Target, a DUF4352 domain-containing protein from Streptomyces: MSPPPSPQTPTTYTPPRLAVGQTLRISTSPAEMANPVPGGIADVTLVDLDVTKSLSTEFYGVIKADPGEQIVVWTMKVKNTGPDQFDLYPLTDAKRWTSSGQVTQPQDVSVDESFINQPEPRPGETVTGRDAASVPDQDGTLEFADRLGVPMFEIAVTR

Starting minibinder: DEEIERLFEELEEAAEAEDEEEIVRLVEELLEAARRTGNPEIIERIERFAEAIRRTIERNEPPNTAIQREKLFRALLKLIKFIHRQARAILAQ

The two are predicted to dock like this:
């Protein structure tokens, strides 16, 4: 008579970390939106990560972080290594901010060079884009996930 | 200001409904509401917002595919949510 399986200790799911200067191969799930979006494969390089209290924009001048907040700006280079155009949407915002065991949703910050305004790269093509979010003014991580919420990678933010 | 808050909520709904004409109409109402406050900081911010909305629409006009249409309205929604938060912060001062 086999004993029942023991309750497993919860394992923390941790997607791969992406550090400045590092390249990570990611894949995205196909999604059923108003039109099908195929899954994709790309090499993503974190070119730059800036943490600031003040962000210059063309249309709004200098945007200052609210008290207790900070603005995180990421610049990524995306090389499409798959057979279809690569959907950049999952790179436009982070899905989760985790700090001191607490999870919150990063707040939107609009920038002109956003991935939402970049052309979707065809196979073999590379695009560079830049996006931002406002998060609590603490050390933490930004998690990026595909359209279905499947984690792709995270970026550590330290001050 | 209840009127500005309501207009931002309607703007978010219009962007989610992908209703470009309604977004344009609501931005004009929002400009008028901002001017009625007499607060130069909110007036300037909403005027810049209106221009950003118009440029975003112009950059993507006409969207030739469903994906391009989605990108337009996601860009507009992101901008609307960002400015809504900024407006709340200005009005809370």

All structures and outcomes here are computed, not measured, so every statement about binding is a prediction.

## Variant 1: E61A/I67H

Neither the binder's loop residue E61 nor I67 on helix 4 makes lasting contact with the target. The predicted effect is neutral, and the starting design remains the parent. H67 hydrogen-bonds to target E120, but binder K71 loses its salt bridge to that residue and its contact with target I116, so gain and loss may cancel.

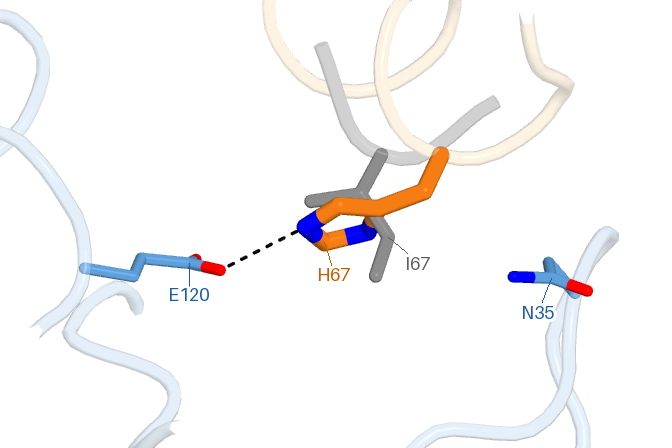
I67H near target N35 and E120, with the old side chain gray, the new one orange and target residues blue. In every panel, a dashed line is a polar contact in that particular model; some don't hold up in repeat predictions, and the text doesn't count them.

## Variant 2: A52G/K71L

Binder A52, on helix 3, rests against target F59 and Y60. K71, on helix 4, touches target I116, hydrogen-bonds to the Q118 backbone and forms a salt bridge with E120. The swaps are expected to hurt and are dropped. G52 loses contact, and L71 meets only target Y89. Losing either the methyl group against the aromatic rings or the lysine's polar bonds could explain it.

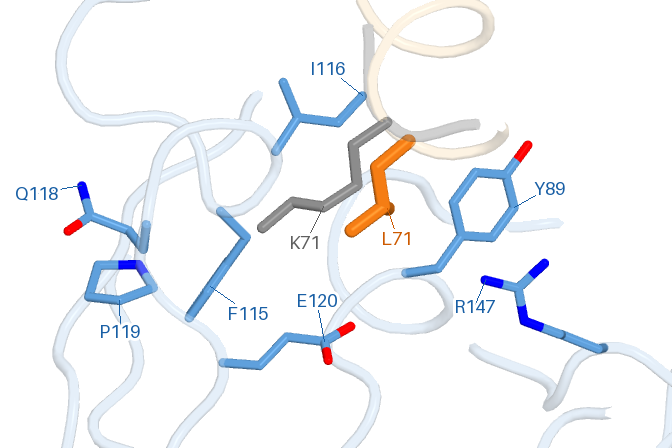
K71L among target Y89, I116, Q118 and E120.

## Variant 3: R55K/A75L

Binder R55, on helix 3, lies against target F59, and A75, on helix 4, against target I116. The predicted effect is negative, so the parent stays. The complex cannot be modelled reliably, leaving no contacts to read. Leucine may be too large for the alanine's space, though R55K could also contribute.

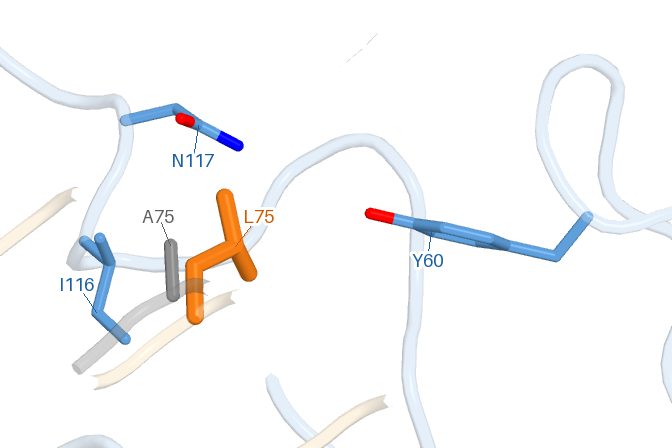
A75L with target Y60, I116 and N117.

## Variant 4: I67H/L79E

Both positions are on binder helix 4, where I67 makes no lasting contact and L79 leans on target Y60. This pair is expected to help greatly and becomes the parent. E79 hydrogen-bonds to target Y60 and S110, while H67 only grazes target N35, D87 and E120. A carboxylate can accept bonds from both hydroxyls, which leucine cannot. The neutral showing of I67H in variant 1 points toward E79 as the cause, although neither swap is tested alone.

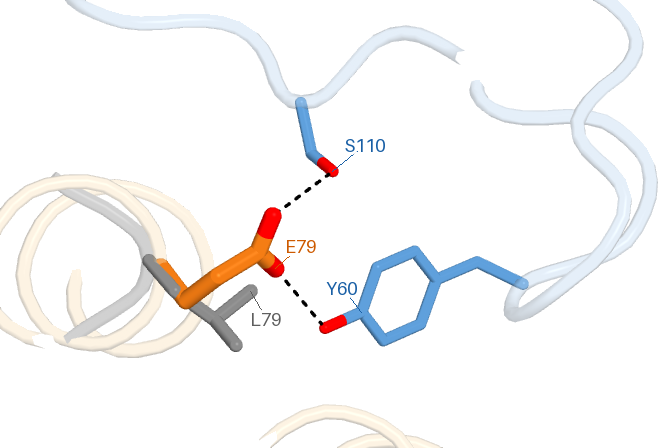
L79E beside target Y60 and S110.

## Variant 5: K78V/Q86E

On binder helix 4, K78 forms salt bridges with target D108 and D131 and hydrogen-bonds to the T92 backbone. Q86 just brushes target I63. Predicted binding is essentially unchanged, and the parent is retained. V78 keeps only nonpolar contact with D108, and E86 grazes target K64. A new salt bridge from binder R55 to target E58 may compensate, but the contacts do not clearly explain why losing the lysine costs so little.

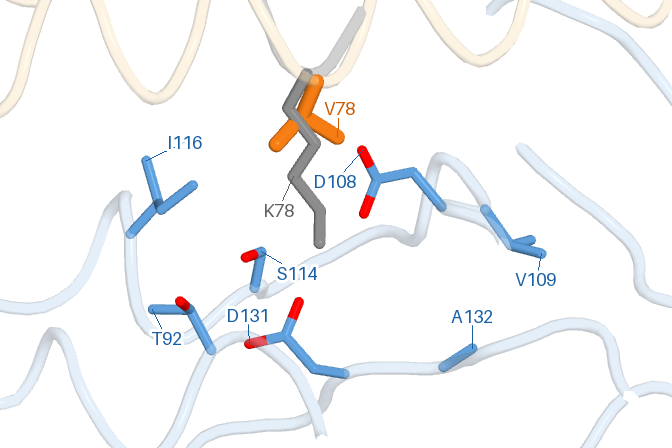
K78V near target T92, D108 and D131.

## Variant 6: A75L/K78Q

Binder A75 sits against target I116, and K78 bonds to target D108, D131 and the T92 backbone. Here the predicted effect is strongly negative, and the variant is discarded. No trustworthy bound arrangement emerges. Since variant 5 tolerates losing the lysine and variant 3 also carries A75L, crowding at position 75 is the likelier cause.

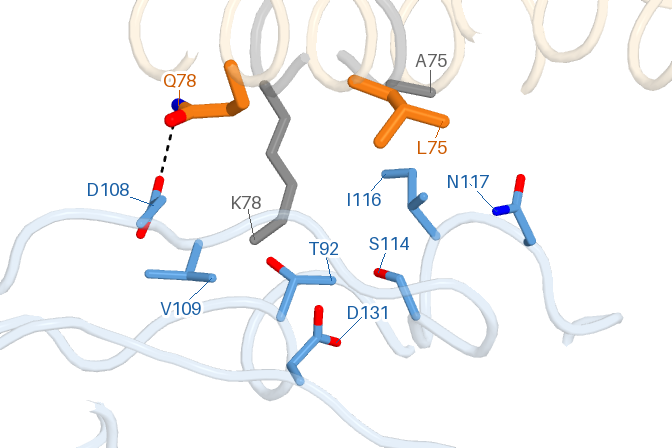
K78Q and A75L with target T92, D108, I116 and D131.

## Variant 7: R48K/R85Q

Binder R48, on helix 3, covers target F59 and Y60 and hydrogen-bonds to the F59 backbone. R85, on helix 4, pairs with target D66, touches Q107 and bonds to the D108 backbone. The swaps are expected neither to help nor to hurt, so the parent stands. K48 still covers both rings and Q85 still touches Q107, suggesting that this packing matters more than the lost polar bonds. Binder R55 also gains a salt bridge to target E58.

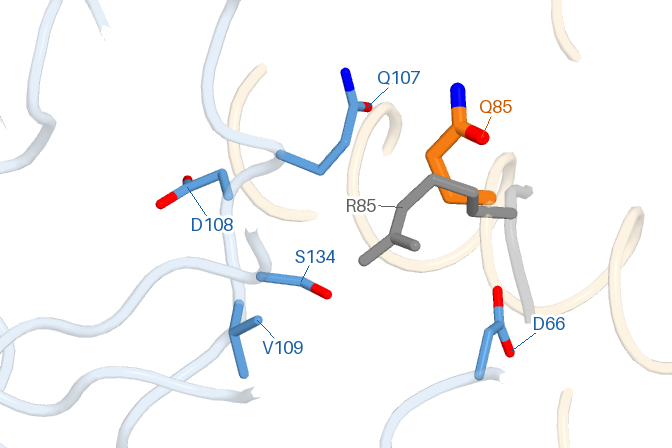
R85Q near target D66, Q107 and D108.

## Variant 8: E79G/Q86W

Binder E79 hydrogen-bonds to target Y60 and S110, while Q86 has only a glancing contact with target I63. The pair is expected to hurt badly and is not kept. The binder's placement becomes too uncertain to interpret. Glycine removes the carboxylate and tends to destabilize helices, which probably matters, but the bulky tryptophan may share the blame.

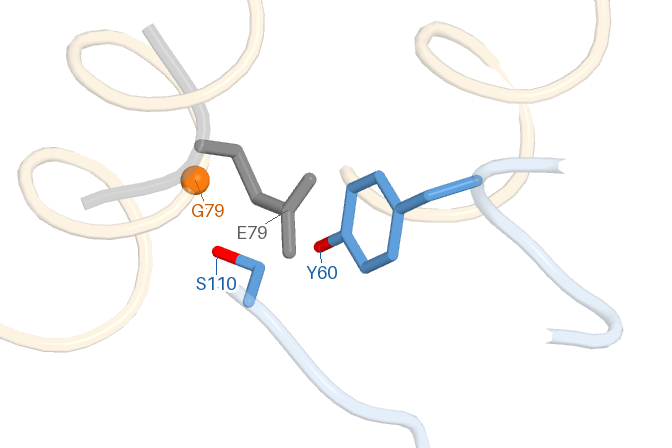
E79G with target Y60 and S110.

## Variant 9: E51R/E70V

Binder E51, on helix 3, touches target F59, and E70, on helix 4, forms a salt bridge with target R147. The parent holds, as the predicted effect is negative. R51 still touches F59, and V70 lies against R147 without balancing its charge. The lost salt bridge is a plausible cause, though the charge reversal at 51 is not tested separately.

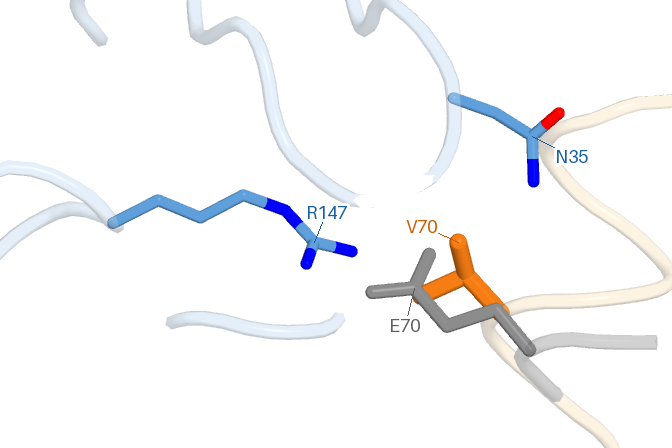
E70V near target N35 and R147.

## Variant 10: E70T/A75V

Binder E70 pairs with target R147, and A75 nestles against target I116. A large negative effect is predicted, and both swaps are dropped. The model gives no dependable complex. Threonine cannot replace the charge, valine adds bulk near I116, and both β-branched residues suit a helix poorly. Every variant so far that enlarges A75 loses a reliable placement, which suggests a tight space.

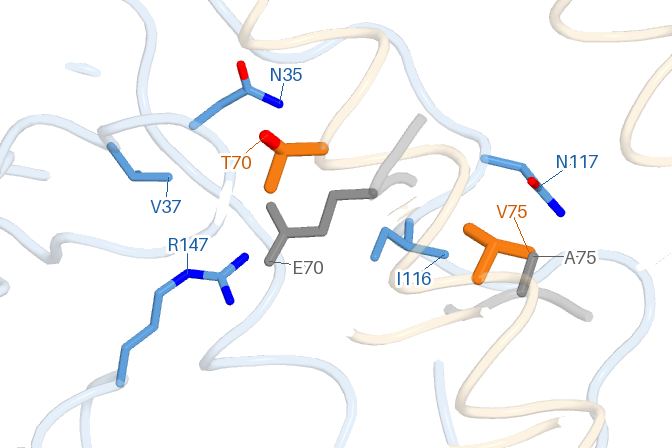
E70T and A75V with target N35, I116 and R147.

## Variant 11: R85M/Q86M

Binder R85 contacts target D66, Q107 and the D108 backbone, and its neighbor Q86 skims target I63. These swaps are expected to hurt, leaving the parent in place. M85 keeps only the Q107 contact, and M86 reaches target Y60. Variant 7 loses the same arginine bonds without penalty, so their loss alone is an unlikely explanation. Methionines may simply suit this largely polar patch poorly.

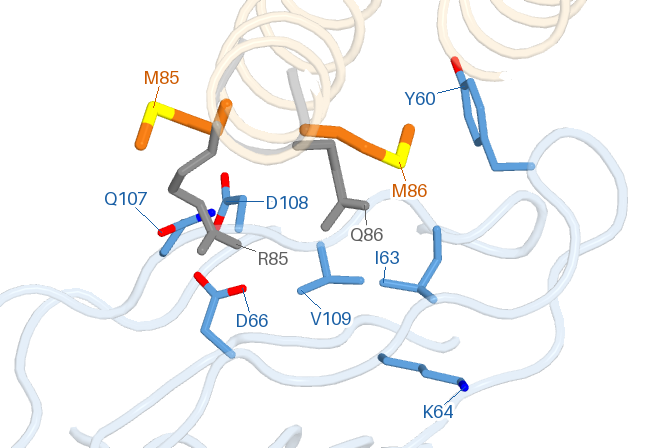
R85M and Q86M near target Y60, I63, D66 and Q107.

## Variant 12: A66P/A89K

Near opposite ends of binder helix 4, A66 lightly touches target N35 and A89 lightly touches target D66. The predicted effect is positive, and this variant is the new parent. P66 settles against N35, and K89 takes over the salt bridge to D66 from binder R85. Binder K78 also gains target D93 and I116. Proline can stiffen a helix's first turn, and lysine reaches an acid that alanine cannot pair with, so either swap may be responsible.

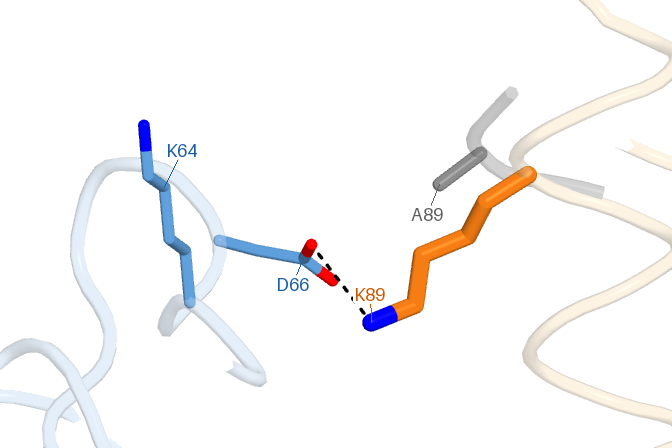
A89K beside target K64 and D66.

## Variant 13: K78P/R85W

Binder K78 now forms salt bridges with target D93, D108 and D131 and touches I116. R85 lies along target Q107 and bonds to the D108 backbone. The variant is set aside because its predicted effect is negative. W85 hydrogen-bonds to target D66 and spreads over Q107, V109 and S134, but P78 scarcely reaches D108. A mid-helix proline removes the charge and probably distorts the helix, which could mask any benefit from tryptophan.

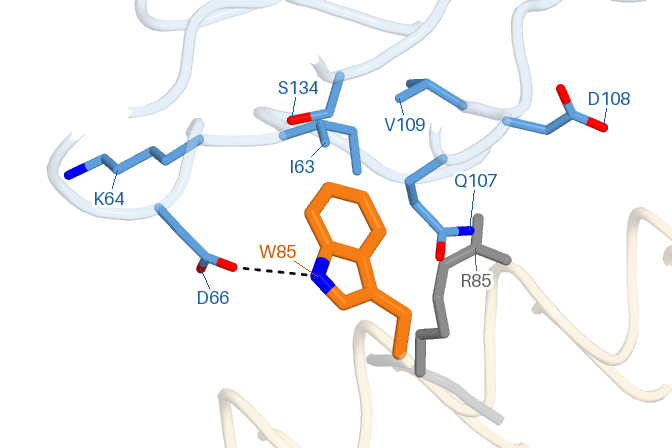
R85W among target D66, Q107, V109 and S134.

## Variant 14: E32A/K78V

Binder E32, on helix 2, has no lasting target contact, whereas K78 engages target D93, D108, D131 and I116. The swaps are expected to hurt and are not carried forward. A32 remains out of contact, V78 only grazes D108, and binder E79 loses its packing against target Y60. K78V is tolerated in variant 5, so the lysine may matter more now that it also reaches D93 and I116. The different partner swaps could also explain the contrast.

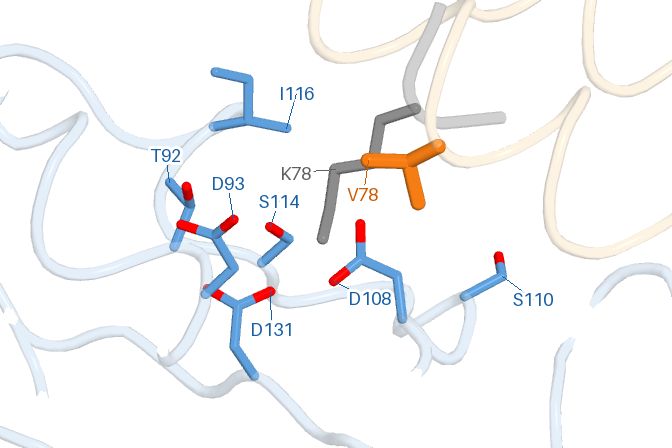
K78V near target D93, D108, I116 and D131.

## Variant 15: N60H/R74Y

Binder N60, on helix 3, makes no lasting contact. R74, on helix 4, touches and hydrogen-bonds to target Y89 but sits near the like charge of target R147. The pair is expected to help and replaces the parent. H60 hydrogen-bonds to target N117, in place of binder R59. Y74 lies against target Y89 and I116 and hydrogen-bonds to D93. A neutral ring plausibly relieves repulsion while covering nonpolar surface, but its share cannot be separated from the histidine's.

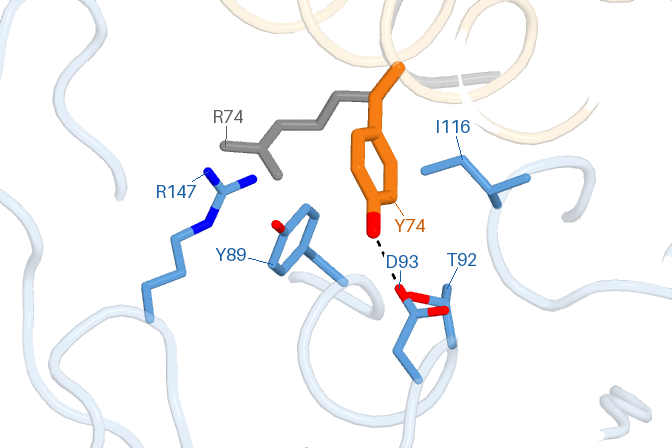
R74Y among target Y89, D93, I116 and R147.

## Variant 16: R45Q/E51T

On binder helix 3, R45 touches target Y60 and E51 touches target F59. The predicted effect is negligible, so the parent is unchanged. Q45 makes only faint contact with Y60, and T51 still meets F59. Neither position seems to need its charge.

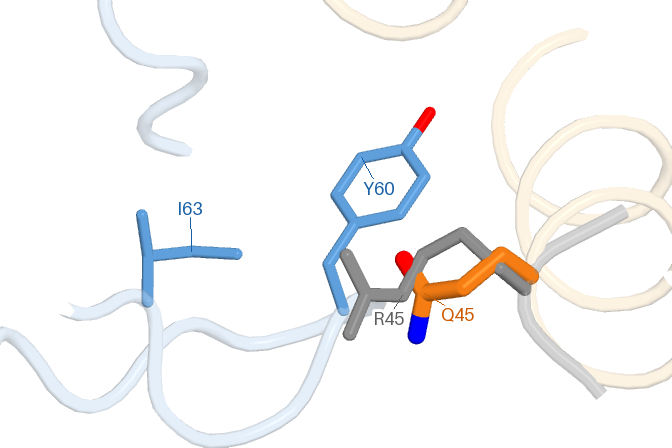
R45Q near target Y60 and I63.

## The best design

Variant 15 is the best overall, carrying N60H/A66P/I67H/R74Y/L79E/A89K. Its modelled interface is confident, and its predicted binding is far better than that of the starting design.

Final sequence: DEEIERLFEELEEAAEAEDEEEIVRLVEELLEAARRTGNPEIIERIERFAEAIRRTIERHEPPNTPHQREKLFYALLKEIKFIHRQARKILAQ

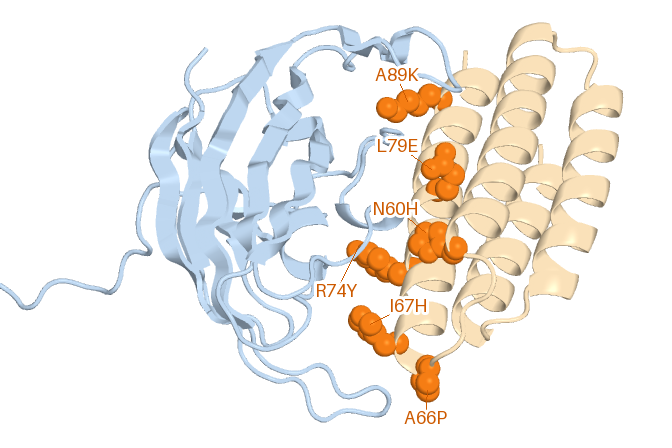
The whole final complex, with the target pale blue, the binder pale orange and side chains that differ from the start as orange spheres.

## What this target wants

The predictions favor a binder whose helices 3 and 4 cover the target's exposed F59, Y60 and I116 and match the polar groups around them. Because swaps come in pairs, preferences at single positions are inferences.

At the center of binder helix 4, they favor glutamate at 79 for the hydroxyls of target Y60 and S110, alanine at 75 against target I116, and tyrosine at 74 for target Y89, I116 and D93. Binder F82 and I83, never varied, supply nonpolar contact with target Y60, and F82 also covers I63 and V109.

Farther out, the favored binder has an acid at 70 for target R147, and lysines at 71 for target I116 and the Q118 backbone, at 78 for target D93 and D108, and at 89 for target D66. Proline at 66 and histidine at 67 suit the start of the helix. On binder helix 3, R48, A52 and R55 cover target F59, R55 and R59 pair with nearby target acids, and H60 bonds to target N117. Binder positions 45, 48, 51 and 85 tolerate some other polar side chains.

The predictions disfavor anything larger than alanine at binder position 75, glycine at 52 or 79, proline at 78 and paired methionines at 85 and 86. They also weigh against removing the charge at 70, 71 or, in the later designs, 78, and against placing a positive charge beside target R147.